The target was the colicin immunity protein/pyocin immunity protein from Lentzea, with this sequence: MEKLTRAQMIALVNRMLQPGFPEDEDAAALDALTRSTGNPHVSDLVFHPEPGKENMSAEEIVDEALSYRPIEL

The starting binder was a nanobody, numbered sequentially along its chain: QVQLVESGGGLVQAGGSLRLSCAASGSISYIKLMGWYRQAPGKQRELVATINRRGSTRYADSVKGRFTISRDNAKNTVYLQMNSLKPEDTAVYYCRHLIYIGGRTQFYWGQGTQVTVSS

In silico complex, binder last:
Amino acid sequence: MEKLTRAQMIALVNRMLQPGFPEDEDAAALDALTRSTGNPHVSDLVFHPEPGKENMSAEEIVDEALSYRPIEL
Amino acid sequence: QVQLVESGGGLVQAGGSLRLSCAASGSISYIKLMGWYRQAPGKQRELVATINRRGSTRYADSVKGRFTISRDNAKNTVYLQMNSLKPEDTAVYYCRHLIYIGGRTQFYWGQGTQVTVSS
């Protein structure tokens, strides 16, 4: 599966939050974002943010997701 | 502009049930996600349950099997049926919805409703 660019990820997050984005495509979109960022918590950044973190732009969400560093052993 | 109003809280004995409601009003284009959160004294506000427009649900582990979220699209209302209540369920319960208004999608909170479960 091909990874999304940063610009593509930002556009995807914006589209997911607009009227007319198919609800049954949310899971596939989140999966693409997870694969492209390596962040298993991207769904929470978008749909279940902690109180006080609800107002991030799509760019901020993507950059937050990209800052994730899984432990490499 | 958008108003979320919770109701249905109160005092109940352990093992009992309550049903919370959250009615959304205002110039709402659509609601992408509906949800319930709670905050117990001295604790952080935590997710209880969410439901999307398609009816797909997510629950906190601590409430699975006891709580059920549902929605009535005609009334823009979400419900939380709480069964087998425990004293540790005591908290202020808030609804939080992801709502599209005026070209923006934002989260909105209700005022909260107190649930107290006595032993």
């Amino acid at each position: 599966m091909e990874k999304l660019t940063r610009a593509q990820m930002i556009a995807l997050v914006n589209r997911m939050l607009q009227p007319g984005f198919p609800e049954d495509e949310d899971a596939a979109a989140l999966d693409a974002l997870t694969r492209s960022t390596g962040n298993p918590h991207v769904s929470d950044l978008v749909f279940h943010p902690e109180p006080g973190k609800e107002n991030m732009s799509a760019e901020e969400i993507v950059d937050e997701a990209l800052s994730y560093r899984p432990i490499e052993l | 502009q958008v108003q979320l109003v919770e109701s249905g809280g109160g005092l109940v004995q352990a093992g009992g049930s309550l049903r919370l409601s959250c009615a959304a009003s205002g110039s709402i284009s659509y609601i992408k996600l509906m949800g319930w959160y709670r905050q117990a004294p001295g604790k952080q506000r935590e997710l209880v349950a969410t439901i999307n427009r398609r009816g797909s649900t997510r629950y906190a582990d601590s409430v699975k099997g006891r709580f059920t979220i549902s929605r009535d699209n005609a009334k823009n209302t979400v419900y939380l049926q709480m069964n087998s209540l425990k004293p540790e369920d005591t908290a202020v319960y808030y609804c939080r919805h992801l709502i599209y208004i005026g070209g923006r999608t934002q989260f909105y909170w209700g005022q909260g409703t107190q649930v107290t479960v006595s032993s």

All structures and binding effects described here came from computation, and none was measured.

## Round 1: T50I

The first swap, T50I, replaced a threonine in the binder's CDR2 that rested against the target's His48. Predicted binding was greatly reduced, and the starting design remained the running best. The variant could not be placed reliably on the target, so its contacts were unknown. Isoleucine keeps threonine's branched shape but is larger and has no hydroxyl, which suggests that a small, polar side chain suited the space beside the histidine.

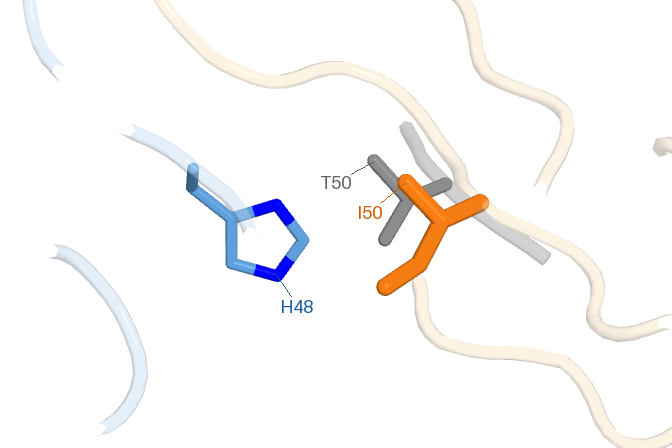
The T50I swap beside the target's His48, with the old side chain in gray, the new one in orange and the target residue in blue. In every panel, a dashed line is a polar contact in that particular model; the description keeps to bonds found in a majority of the models.

## Round 2: Y30W

Tyr30, in the binder's CDR1, lay against the target's Gln18 and Pro19 and formed a hydrogen bond to the Gln18 backbone. Changing it to tryptophan was predicted to boost binding, and Y30W was carried forward in the new running best. Trp30 gave up the hydrogen bond but covered the target's Leu17 as well as Gln18 and Pro19. The broader ring probably buried enough extra surface, where the target's helix runs into a loop, to outweigh the lost bond.

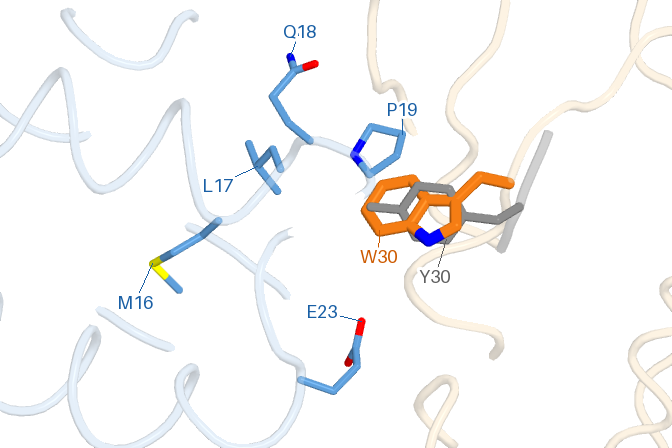
Y30W with the target's Met16, Leu17, Gln18, Pro19 and Glu23.

## Round 3: R53M

R53M exchanged a CDR2 arginine, which touched the target's Glu23, for a flexible but uncharged methionine. The modelled interaction got weaker, and the swap was dropped. Met53 still touched Glu23, so the contacts alone did not account for the decline. A nonpolar chain may have been a poor neighbor for the glutamate, screening it from water while offering no polar interaction in return.

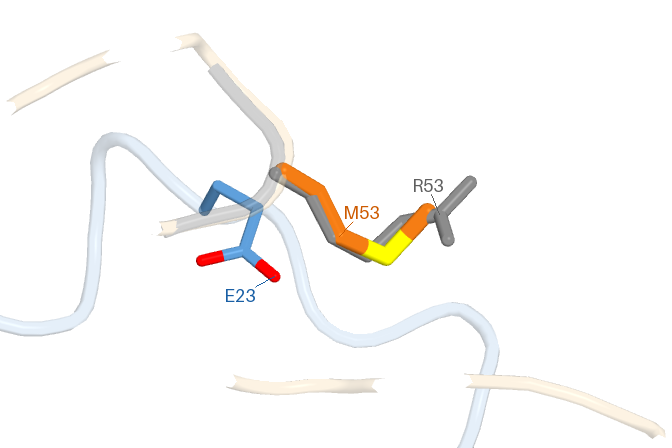
R53M next to the target's Glu23.

## Round 4: T105Y

In CDR3, the binder's Thr105 sat against the target's Leu17 and hydrogen-bonded to its backbone. T105Y was expected to hurt badly and was not kept. No dependable bound arrangement emerged for the variant. Both residues carry a hydroxyl, but tyrosine holds it much farther from the main chain, so it probably could neither reproduce the bond nor fit its ring into the same space.

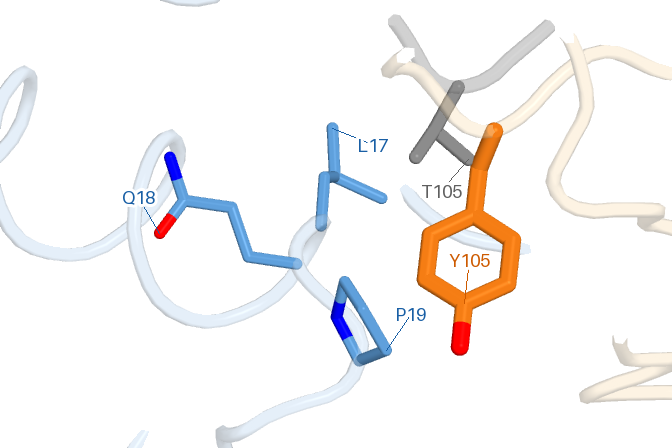
T105Y with the target's Leu17, Gln18 and Pro19.

## Round 5: F107R

The binder's Phe107, also in CDR3, nestled among the target's Phe47, Pro49 and Glu54. F107R put a positive charge there. The swap was predicted to be strongly deleterious, and the running best stood. The variant's position on the target was uncertain. Although arginine could in principle pair with the glutamate, the aromatic ring and proline at this site were likely better served by a nonpolar partner.

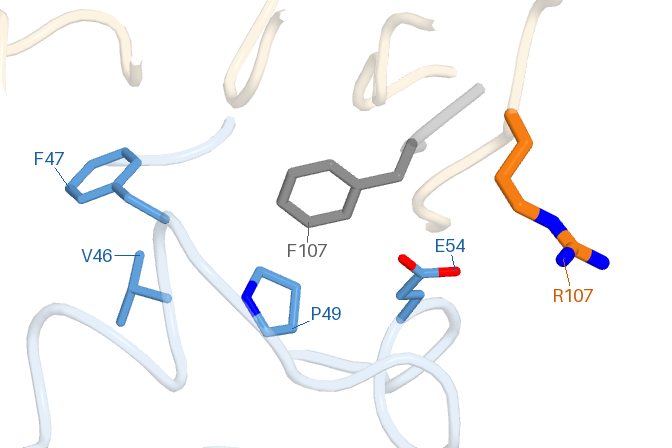
F107R among the target's Val46, Phe47, Pro49 and Glu54.

## Round 6: L33N

L33N replaced the CDR1 leucine that leaned on the target's Phe47 with a polar residue of roughly similar shape. It was predicted to diminish binding sharply, so leucine stayed. Asn33 only grazed the target's Phe47 and His48. The likely cost was the loss of close hydrophobic packing, along with the penalty for drawing an amide out of water without a good hydrogen-bond partner.

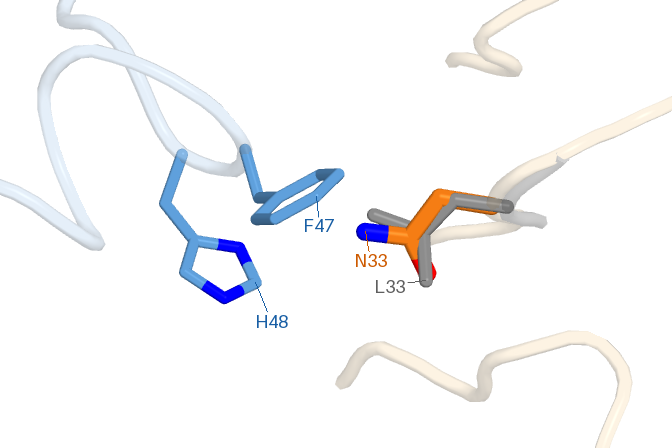
L33N beside the target's Phe47 and His48.

## Round 7: F107L

F107L put leucine in place of the binder ring that met the target's Phe47, Pro49 and Glu54. The modelled interaction became much weaker, and the swap was discarded. With no trustworthy model of the complex, the leucine's contacts could not be read. Hydrophobic character alone appeared insufficient here, perhaps because leucine lacks the reach and flat face of phenylalanine.

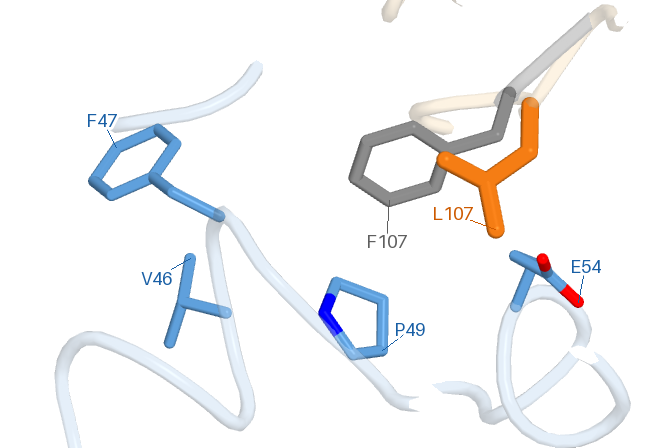
F107L, overlaid on the earlier design's pose, with the target's Val46, Phe47, Pro49 and Glu54.

## Round 8: F107Q

With F107Q, a neutral amide took the place of the same CDR3 ring, between the target's Phe47, Pro49 and Glu54. Predicted binding was heavily reduced, and Phe107 was retained. The variant found no well-defined seat on the target. A flexible, polar glutamine was presumably a poor substitute for a rigid surface that could lie against both a phenyl ring and a proline.

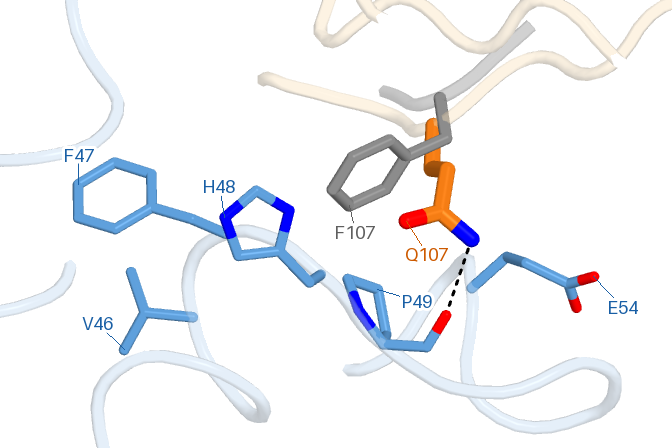
F107Q with the target's Val46, Phe47, His48, Pro49 and Glu54.

## Round 9: R58N

Arg58, in the binder's CDR2, formed a salt bridge with the target's Asp44, and it both hydrogen-bonded to and lay along the target's His48. R58N was expected to hurt, and the running best kept its arginine. Asn58 made only a glancing contact with His48 and none with Asp44. Asparagine seemed too short to span the gap, and it had no charge to offer the aspartate.

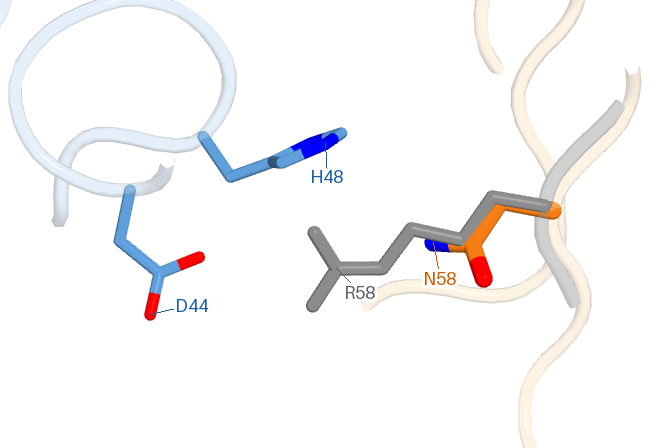
R58N with the target's Asp44 and His48.

## Round 10: R54K

R54K traded one positive residue for another at a CDR2 position that touched the target's Glu23 and Asp24. Predicted binding was essentially unchanged, and the swap was not adopted. Lys54 stayed against Glu23 but no longer reached Asp24. That contact apparently mattered little, and either basic side chain may have been an adequate match for this acidic stretch of helix.

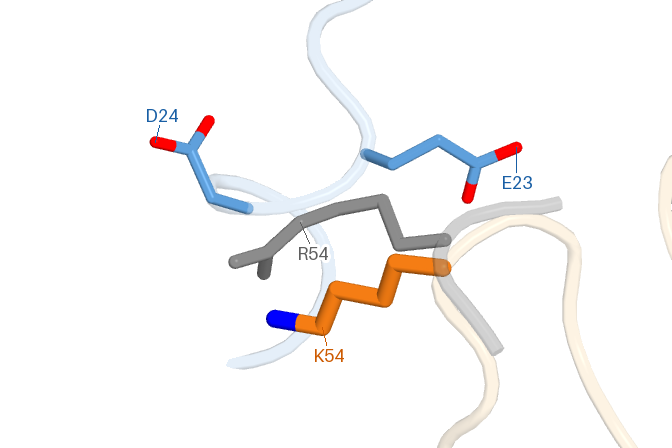
R54K beside the target's Glu23 and Asp24.

## Round 11: Y100D

The binder's Tyr100, in CDR3, rested on the target's Pro19 before Y100D turned it into a short acid. The swap was predicted to diminish binding severely and was set aside. How the variant would sit on the target was left unresolved. Aromatic rings pack well against proline, and aspartate probably forfeited that fit while bringing negative charge toward an already acidic surface.

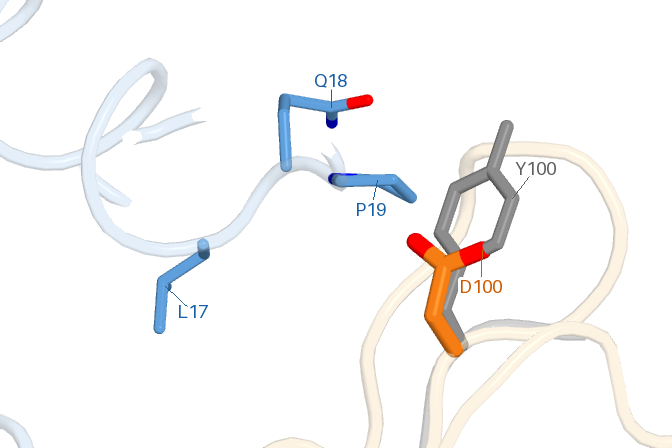
Y100D, overlaid on the earlier design's pose, with the target's Leu17, Gln18 and Pro19.

## Round 12: L98I

L98I replaced a CDR3 leucine, in contact with the target's Phe47, with its isomer. This was predicted to be highly deleterious, leaving the running best as it was. No reliable complex was obtained to explain so large an effect. Since size and hydrophobicity hardly changed, shape was the likely cause: isoleucine branches next to the backbone, which could have crowded the loop or spoiled the fit against Phe47.

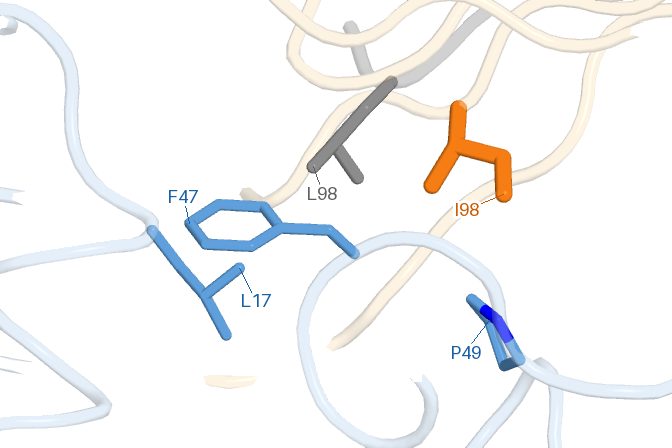
L98I with the target's Leu17, Phe47 and Pro49.

## Round 13: L33F

L33F introduced an aromatic ring where the binder's Leu33 met the target's Phe47. The modelled interaction got far weaker, and the swap was rejected. The variant's binding geometry was too uncertain to interpret. Taken with L33N, the result suggested that this position needed a nonpolar side chain of about leucine's size, with little room for a rigid ring.

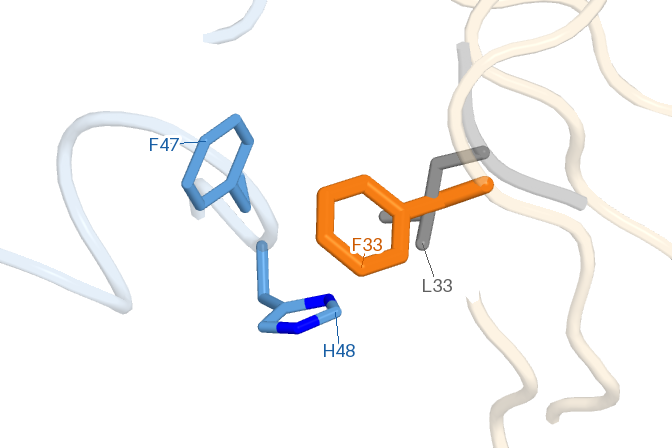
L33F beside the target's Phe47 and His48.

## Round 14: F107Y

F107Y added a hydroxyl to the binder ring lodged against the target's Phe47, Pro49 and Glu54. It was expected to hurt a great deal, and phenylalanine again stayed. The prediction gave no credible placement for the variant. Aromaticity was evidently not the only requirement, and the tip of the ring may have pointed into a space too tight or too nonpolar for a hydroxyl.

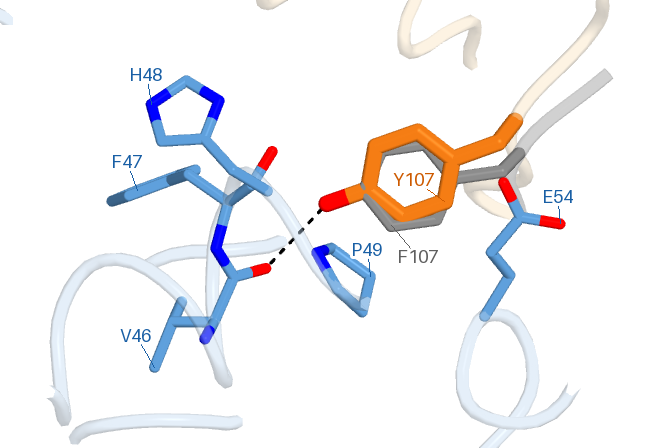
F107Y among the target's Val46, Phe47, His48, Pro49 and Glu54.

## Round 15: N52F

Asn52, in the binder's CDR2, had no consistent contact with the target. N52F was predicted to boost binding greatly, and it joined Y30W in the running best. The new ring lay against the target's Phe47 and His48. Contacts also appeared elsewhere: the binder's framework residues Tyr37 and Leu47 met the target's Pro51 and His48, respectively, and the binder's Thr50 gained a hydrogen bond to His48.

Phenylalanine probably filled unused space beside the target's aromatic side chains and helped the neighboring surfaces settle together. Because the asparagine had contributed no steady contact, there was little to lose by replacing it.

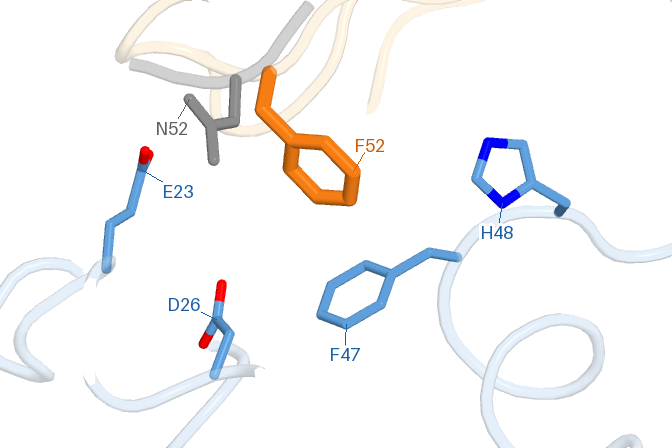
N52F with the target's Glu23, Asp26, Phe47 and His48.

## Round 16: R53G

In the new running best, the binder's Arg53 only brushed the target's Glu23. R53G removed its side chain altogether. The swap was predicted to be about neutral and was not carried forward. Gly53 formed a hydrogen bond to Glu23 through its backbone, which may have made up for whatever the arginine had supplied. Methionine had made no such polar contact, although it was tried before Phe52 was present and the comparison was therefore indirect.

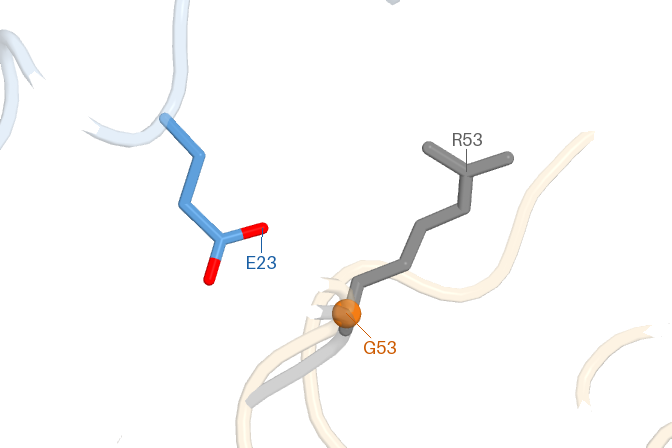
R53G next to the target's Glu23.

## Round 17: L33F with Phe52 present

L33F was tried again, now in the binder carrying Phe52, where Leu33 still bore on the target's Phe47. Predicted binding was much reduced, and leucine was kept. Phe33 reached both Phe47 and His48 of the target, but the binder shifted. Its Tyr37 gained a hydrogen bond to the target's His48, its Arg53 met the target's Pro19, and its Gly55 backbone bonded to the target's Glu23.

In exchange, the binder's Trp30 came away from the target's Leu17 and Gln18, and its Tyr37 left the target's Pro51. The larger ring seemed to have pushed the binder out of a better fit, and the new contacts apparently did not compensate.

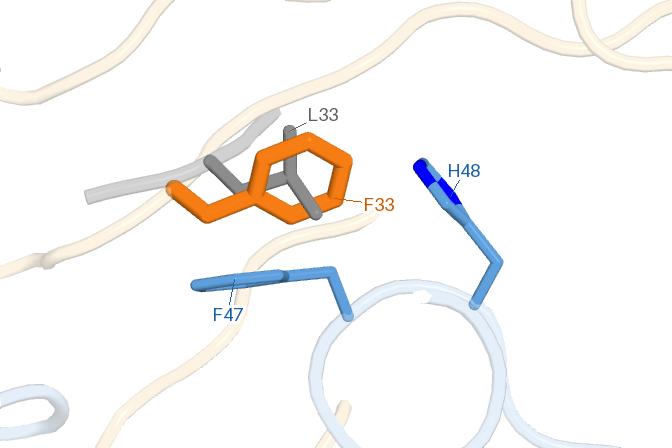
L33F in the Phe52 design, with the target's Phe47 and His48.

## Round 18: F107V

By this stage the binder's Phe107 made a backbone hydrogen bond to the target's Asn55, besides touching Phe47, Pro49 and Glu54. F107V shortened it to a small, branched residue. The modelled interaction became far weaker, and the swap was not retained.

Val107 kept only the contact with Glu54. Elsewhere, the binder's Leu33 reached the target's His48, its Tyr100 met Gln18, and its Arg104 hydrogen-bonded to the Asn55 backbone. However, the binder's Tyr37 and Arg45 lost the target's Pro51, and its Phe52 lost His48. Valine was probably too short to bridge Phe47 and Pro49, and the disturbance appeared to spread to neighboring parts of the interface.

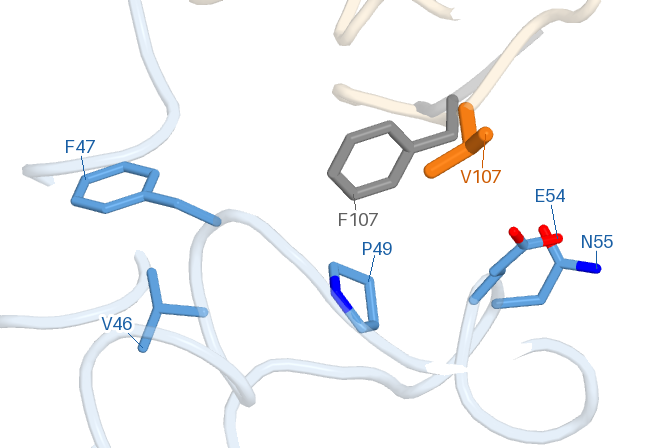
F107V with the target's Val46, Phe47, Pro49, Glu54 and Asn55.

## The final design

The best design overall carried Y30W and N52F, and its predicted binding was greatly improved over the start, with a confidently modelled interface.

Its sequence was: QVQLVESGGGLVQAGGSLRLSCAASGSISWIKLMGWYRQAPGKQRELVATIFRRGSTRYADSVKGRFTISRDNAKNTVYLQMNSLKPEDTAVYYCRHLIYIGGRTQFYWGQGTQVTVSS

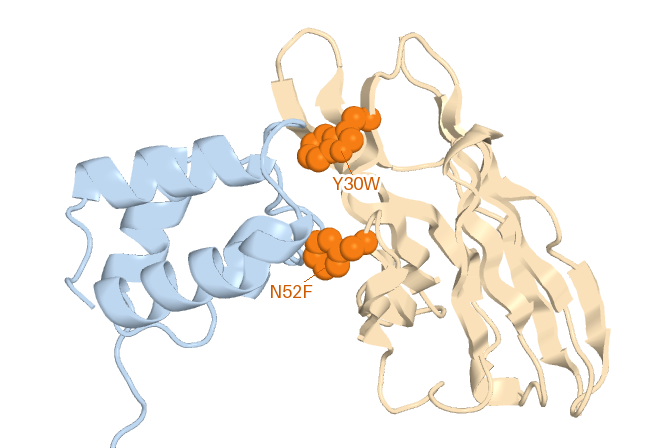
The whole final complex, with the target in pale blue, the binder in pale orange and the side chains changed by Y30W and N52F as orange spheres.

## What this target wants from a binder

The predictions favored closely fitted nonpolar side chains around the target's Phe47: leucine at binder positions 33 and 98, and phenylalanine at 52 and 107. The target's adjacent His48 was well served by that same Phe52, a small hydroxyl-bearing Thr50 and a long, positive Arg58 that also reached the target's Asp44. Along the target's Leu17 to Pro19, the preferred binder residues were the aromatic Trp30 and Tyr100 and a compact Thr105 bonded to the target's backbone.

The binder's Lys32 and Arg96 formed salt bridges with the target's Asp26 and Glu54, and its framework Tyr37, Arg45 and Trp109 gathered around the target's Pro51, though none of these was varied. Binder positions 53 and 54, near the target's Glu23, were more forgiving: glycine at 53 and lysine at 54 were each predicted to be about neutral, while methionine at 53 was disfavored.

The predictions argued against every tested replacement of Phe107, against polar residues in place of Leu33 or Tyr100, against extra bulk at 33, 50 or 105, and against shortening Arg58. Even conservative swaps such as L98I and F107Y were expected to be costly. The predicted gains came from adding aromatic surface where there seemed to be room for it, while leaving the closely fitted residues in place.